A minibinder against a Verrucomicrobiota deaminase domain

The surface covered by this binder was a stretch of beta sheet bordered by helices and loops, rich in aromatic and aliphatic side chains. It belonged to a CMP/dCMP-type deaminase domain-containing protein from Verrucomicrobiota, and the binder was a three-helix protein of 69 residues. Every gain, loss and tie described here, like every structure, was estimated by computation rather than measured.

Target sequence: MDEELSRIESSCLKEKRGGPFGAFVFDKNGNIIASAQNAVIAKNDPTAHAEIEAIRAACAKLGTYDLSGYSIYASGYPCPMCMSAILWSRIDTLFYSATYADAEKIGFRDDFIRVVLGGNENPIPPELLKIERIQSDRLEEIYESYAKTGEIY

Starting binder sequence: GEEEEEEDELLSEKIQLIALFFMIAAVLGVEFSDDHIDEINRILREAEGSDPEEVIPQILDFIAEIASN

At the start, the binder's first helix supplied most of the interface. Its Ile15, Ile18 and Phe22 covered the sheet around target Phe24, Phe26 and Ile32, while its Ala19, Leu20 and Met23 met the target helix bearing Leu139. From the second helix, Ile37 and Asn41 held the strand around target Ile32. Each variant was made from the best binder so far, the incumbent, and compared with it. Mutations were carried forward only when a variant replaced the incumbent.

Ala19Leu/Ala25Met ranked worse than the starting design. In the first helix, Ala19 had fitted against target Tyr73 and Leu139. Leucine exchanged Leu139 for target Phe21, the binder shifted, and a backbone hydrogen bond to target Gln37 was lost. Met25 made no steady contact, so crowding at position 19 seemed the likelier cause.

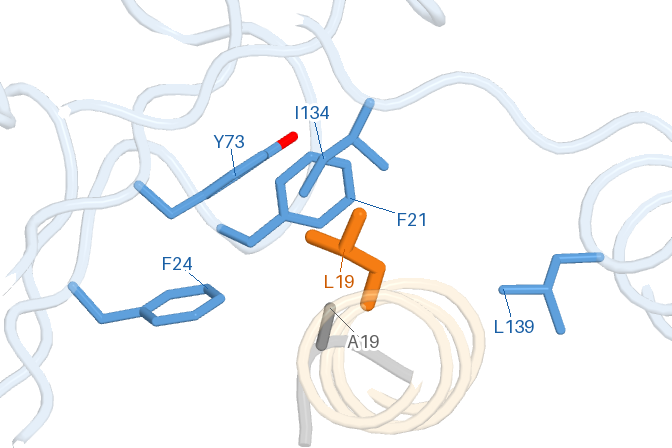
Ala19Leu is shown with target Phe21, Tyr73 and Leu139, with the old side chain in gray, the new one in orange and target residues in blue. Each close-up shows one of several predicted models, with close polar atoms joined by dashes; the discussion ignores those that don't recur across predictions.

For Val30Tyr/Arg45Lys, the predicted effect was negative. Loop position 30 still bonded to target Gln37 through its backbone, and the new ring added no contact. Lys45, in the second helix, lost arginine's faint touch on target Asn31. Binder Asp34 gained a salt bridge to target Lys61, but binder Met23 left target Pro20. These changes offered no clear explanation.

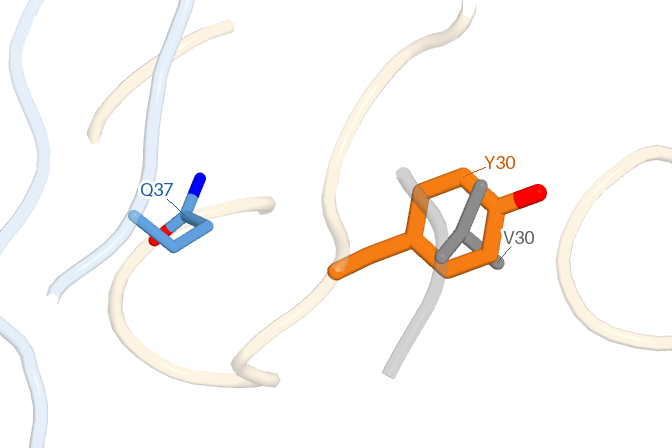
Val30Tyr is shown beside target Gln37.

Asp8Asn/Leu11Met left predicted affinity about the same and was not kept. Both positions lay in the loop before the first helix. Position 8 had no lasting contact with either side chain, while Met11 rested against target Asn29 where leucine had grazed target Lys28 and Gly30. A hydrophobic contact with this polar loop apparently offered little.

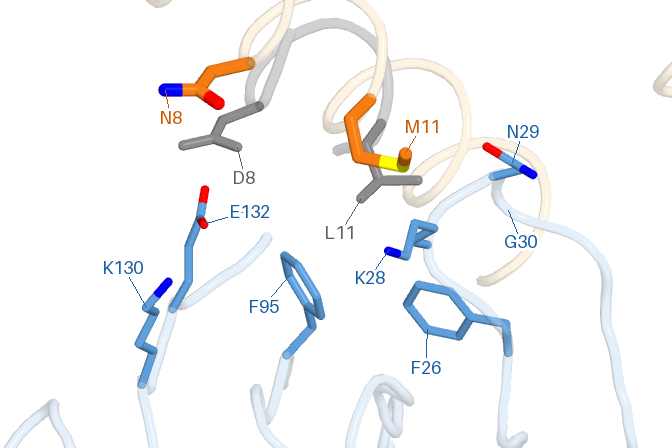
Leu11Met and Asp8Asn are shown with target Lys28, Asn29 and Gly30.

Predicted affinity was lower with Ala19Tyr/Ala26Arg. Arg26, late in the first helix, reached target Pro20 and hydrogen-bonded to target Gln37, which alanine had simply rested against. However, the binder shifted, and its residues 19, 20 and 23 all lost target Leu139. The bulky tyrosine may have pried the helix off that hydrophobic patch.

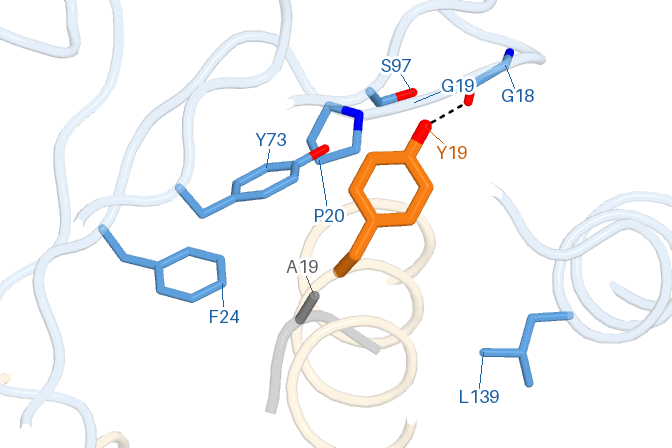
Ala19Tyr is shown among target Phe24, Tyr73 and Leu139.

Ala19Gln/Asp34Glu ranked worse. Gln19 hydrogen-bonded to target Tyr73 but gave up target Leu139, and nearby binder residues lost contacts along the same target helix. Glu34, in the second helix, only brushed target Lys61, as aspartate had. The new hydrogen bond probably could not repay the cost of fitting a longer, polar side chain into alanine's place.

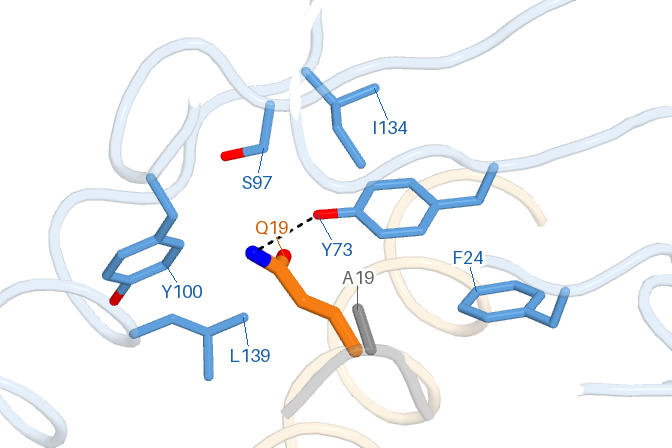
Ala19Gln is shown with target Tyr73, Ser97 and Leu139.

The predicted effect of Val27Ala/Ile56Leu was neutral, so the starting design remained the incumbent. Shortening residue 27, near the end of the first helix, exchanged target Tyr146 for target Cys12. In the third helix, Leu56 met target Met1 just as isoleucine had. Both sites seemed to tolerate modest hydrophobic substitutions.

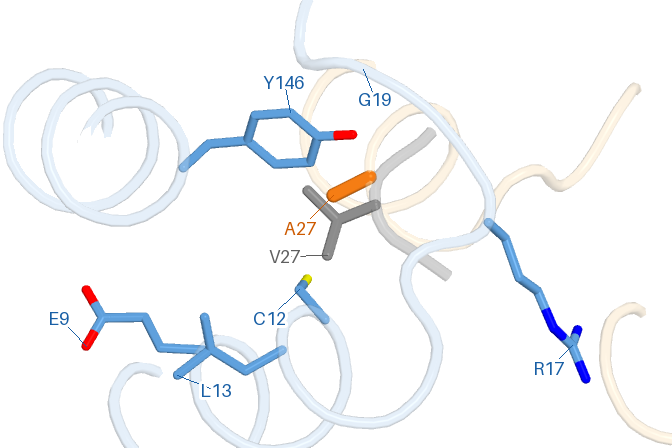
Val27Ala is shown with target Cys12 and Tyr146.

Phe22Trp/Asp38Glu gave lower predicted affinity. Phe22 had lain against target Phe24, Ile32 and Ser35. Tryptophan retained Phe24 and spread to target Pro20, Phe21, Gly22 and Ser75, but binder Leu20, Met23 and Ile24 all lost packing. Glu38, in the second helix, gave up a marginal contact with target Lys61. The larger ring may have found room at its neighbors' expense.

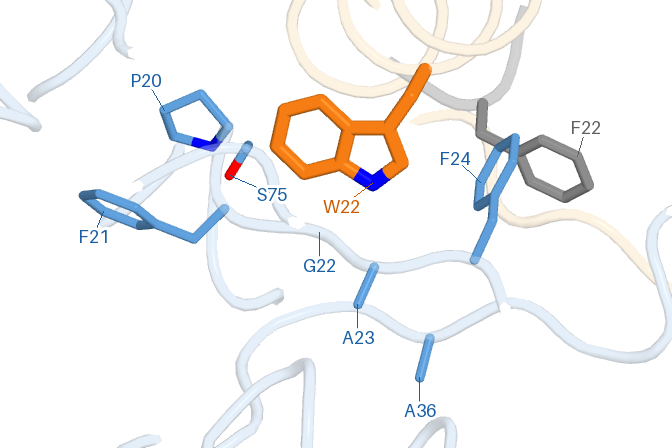
Phe22Trp is shown among target Pro20, Phe21, Phe24 and Ser75.

With Lys14Ile/Leu20Arg, the predicted effect was negative. Lys14, early in the first helix, had touched target Gly30 and hydrogen-bonded to the backbone of target Asn29. Isoleucine, which has no side-chain donor, did neither. Arg20 kept target Leu139 but lost target Ile142 and Arg138, whose like charge may have repelled it. Either mutation could have been responsible.

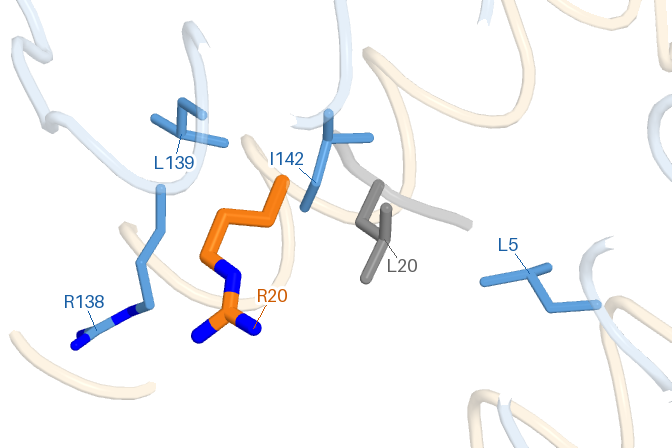
Leu20Arg is shown beside target Arg138, Leu139 and Ile142.

Leu20Tyr/Ala26Ile ranked better and became the incumbent. Ile26 kept alanine's contact with target Gln37 and extended to target Pro20, whose nonpolar ring suits an aliphatic partner. Tyr20 retained only target Ile142 from leucine's contacts, and binder Met23 lost target Leu139. Fuller packing at position 26 was a plausible source of the gain, although neither mutation was tested alone.

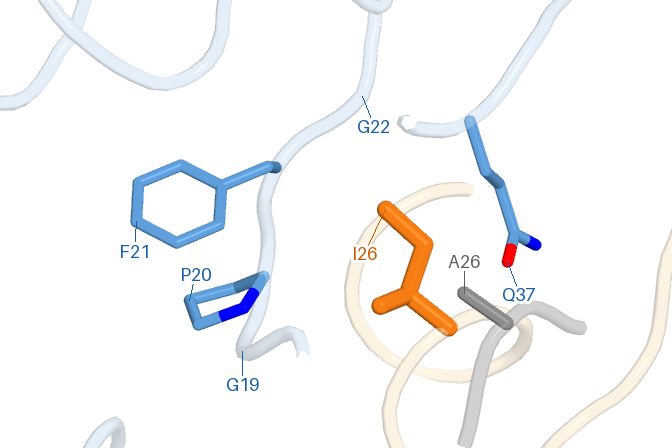
Ala26Ile is shown with target Pro20, Phe21 and Gln37.

Ile15Val/Ala19Leu ranked worse than this new incumbent. The binder adopted a different pose. Ile15 had nestled among target Phe26, Phe95 and Ile134, whereas valine merely skimmed target Asn29, and residue 19 moved from target Tyr73 to target Ile32. Shrinking one side chain while enlarging another a turn away probably spoiled the helix's fit to the sheet.

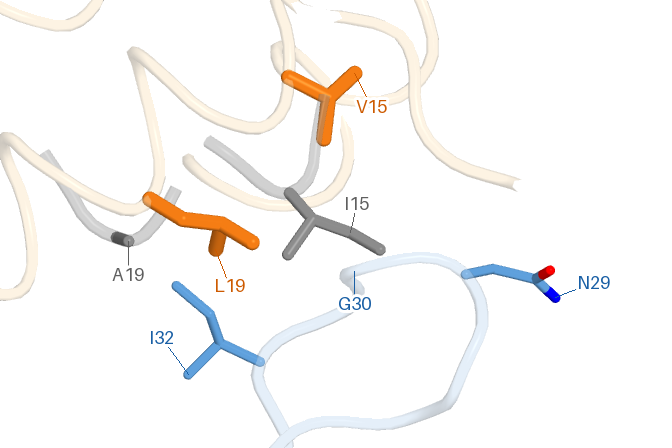
Ala19Leu and Ile15Val are shown with target Asn29, Gly30 and Ile32, with the old binder laid onto the new pose.

Predicted affinity was far lower for Met23Arg/Ile37Phe. Met23 had touched target Pro20 and Tyr143. Arginine kept Tyr143, hydrogen-bonded to target Thr99 and formed a salt bridge with target Glu140, while Phe37 kept target Ile32 and Ala34 and added Ser35. The contacts alone did not explain so large a drop. Stripping water from a charge can cost more than its new bonds return, which may have happened at position 23.

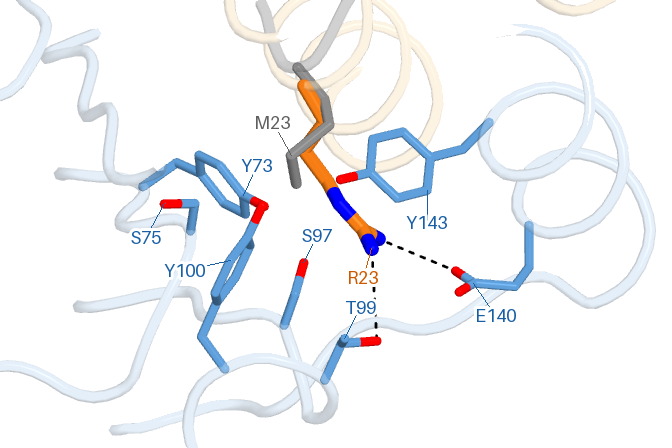
Met23Arg is shown with target Thr99, Glu140 and Tyr143.

Leu11Glu/Phe32Tyr had a negative predicted effect. Glu11 lost leucine's light contact with the target loop around Asn29. Residue 32, in the loop after the binder's first helix, went from grazing target Ser35 to lying against target Phe24. The binder shifted, gaining some contacts, but its Gln16 left target Ile134 and its Arg45 lost a hydrogen bond to target Asn31. Neither mutation could be singled out.

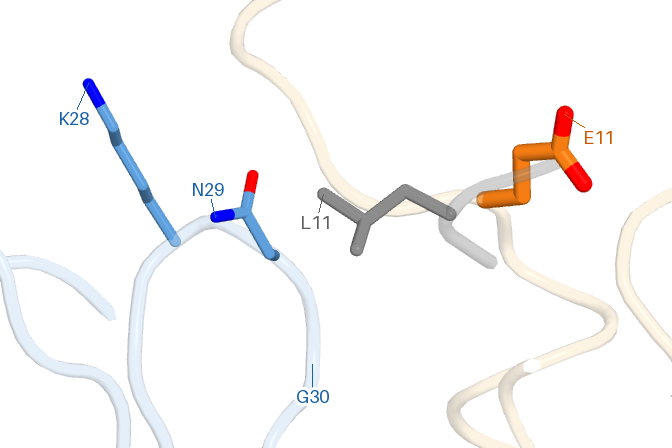
Leu11Glu is shown with target Lys28, Asn29 and Gly30.

Tyr20Lys/Asn41Ser ranked far worse. The binder could not be placed reliably, so its new contacts were unknown. In the incumbent, Tyr20 had covered target Ile142, and Asn41 had lain against target Asn31 and Ile32, hydrogen-bonding to the latter's backbone. Serine may have been too short for that bond, and lysine, like arginine earlier, may have been ill suited to a hydrophobic patch near target Arg138.

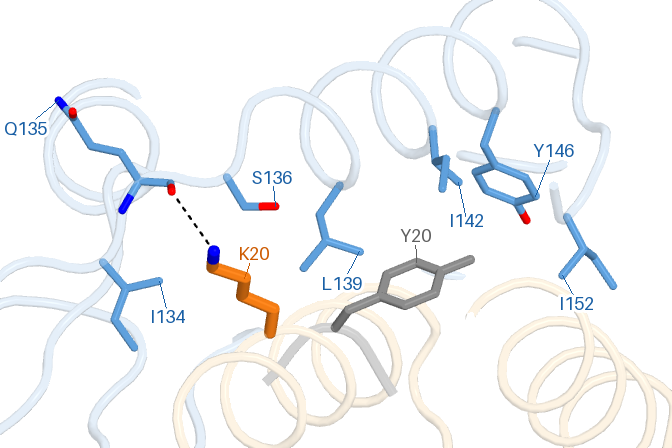
Tyr20Lys is shown with target Ser136, Leu139 and Ile142.

Met23Lys/Asp61Val lowered predicted affinity. Lys23 lost methionine's contacts with target Pro20 and Tyr143 and found no stable replacement, while position 61, in the third helix, had no steady partner before or after. The binder shifted, and its Glu53 lost a salt bridge to target Arg138. This again suggested that position 23 disfavored a positive charge.

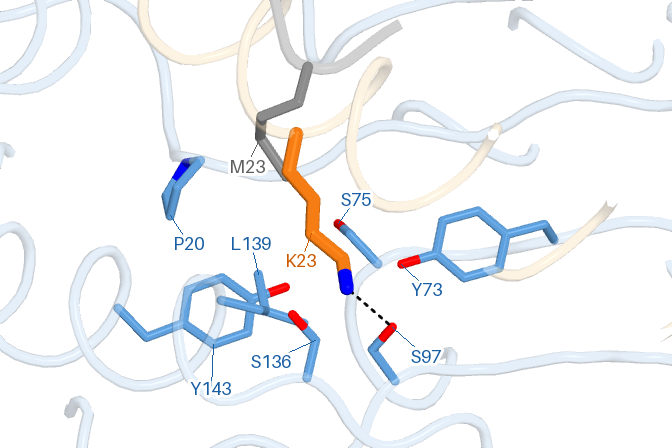
Met23Lys is shown with target Pro20, Leu139 and Tyr143.

Ile37Leu/Leu44Met ranked level with the incumbent and was not carried forward. Leu37 covered target Ile32 and Ala34 as isoleucine had, and position 44, further along the second helix, made no steady contact in either form. This strand apparently accepted either branched side chain.

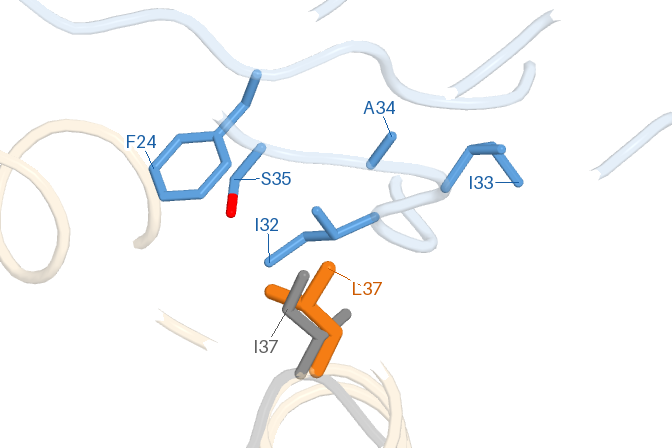
Ile37Leu is shown beside target Ile32, Ala34 and Ser35.

Predicted affinity was higher with Leu11Pro/Phe22Met, which became the incumbent. Met22 kept phenylalanine's contacts with target Gly22, Ala23 and Phe24, but exchanged target Ser35 and Ala36 for Tyr73. Pro11 lost leucine's glancing contacts, yet as the binder shifted, its Leu10 settled against target Phe26, Lys28 and Asn29. Some first-helix contacts were lost, including that of Ile18 with target Ile32. Flexible methionine may have let the helix reseat, and proline may have steadied the loop, but their contributions could not be separated.

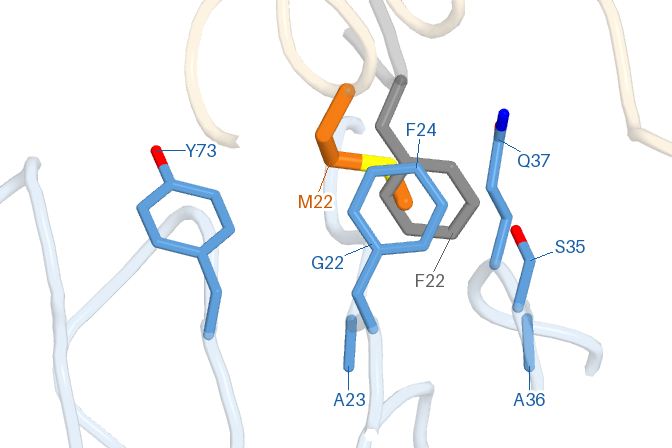
Phe22Met is shown among target Gly22, Ala23, Phe24 and Tyr73.

For Ser12Arg/Met23Ile, the predicted effect was neutral, and the incumbent stood. Ile23 preserved methionine's contacts with target Ser75, Leu139 and Ile142, though not Tyr143. Arg12, at the start of the first helix, brushed target Glu132 through Gln135, where serine had made no steady contact. Position 23 seemed able to accept another hydrophobic shape.

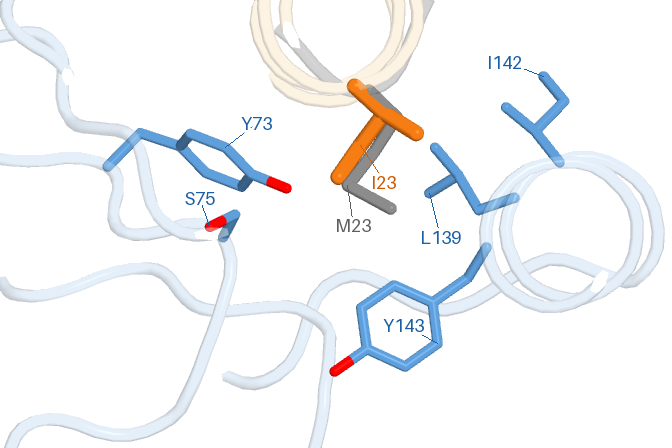
Met23Ile is shown with target Ser75, Leu139, Ile142 and Tyr143.

The best design overall carried Leu11Pro/Leu20Tyr/Phe22Met/Ala26Ile. It ranked far better than the start, and its interface was predicted with confidence.

Final binder sequence: GEEEEEEDELPSEKIQLIAYFMMIAIVLGVEFSDDHIDEINRILREAEGSDPEEVIPQILDFIAEIASN

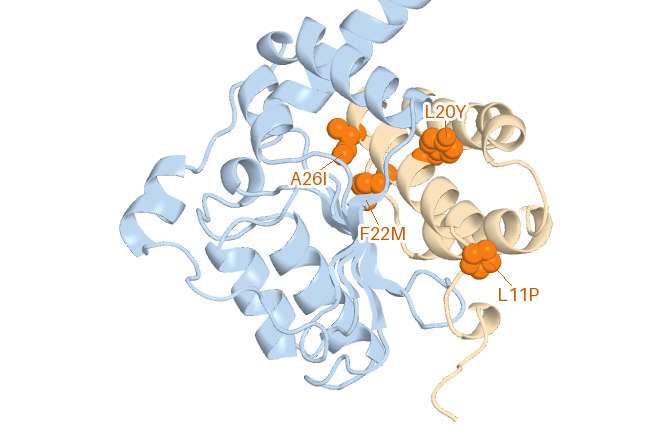
The final complex is shown with the target in pale blue, the binder in pale orange and the side chains that differ from the start as orange spheres.

Taken together, the predictions favored a closely fitted hydrophobic face on the binder's first helix. Ile15 and Ile18 covered the sheet around target Phe26, a small Ala19 sat against target Tyr73 and Leu139, and a flexible Met22 met target Phe24. Tyr20 and a nonpolar residue 23, methionine or isoleucine, engaged the target helix around Leu139, while Ile26 reached target Pro20 and Tyr146. Outside the first helix, Leu10 met target Phe26 and an aliphatic residue 37 covered target Ile32.

Around this core, the favored design had hydrogen bonds from binder Lys14 and Asn41 to the target backbone and from the backbone of binder Val30 to target Gln37. Its Asp34 and Glu53 formed salt bridges with target Lys61 and Arg138, respectively. Because mutations came in pairs, the cautions remained inferences, but the predictions disfavored enlarging position 19, tryptophan at 22, positive charge at 20 or 23, and giving up Lys14, Ile15 or Asn41.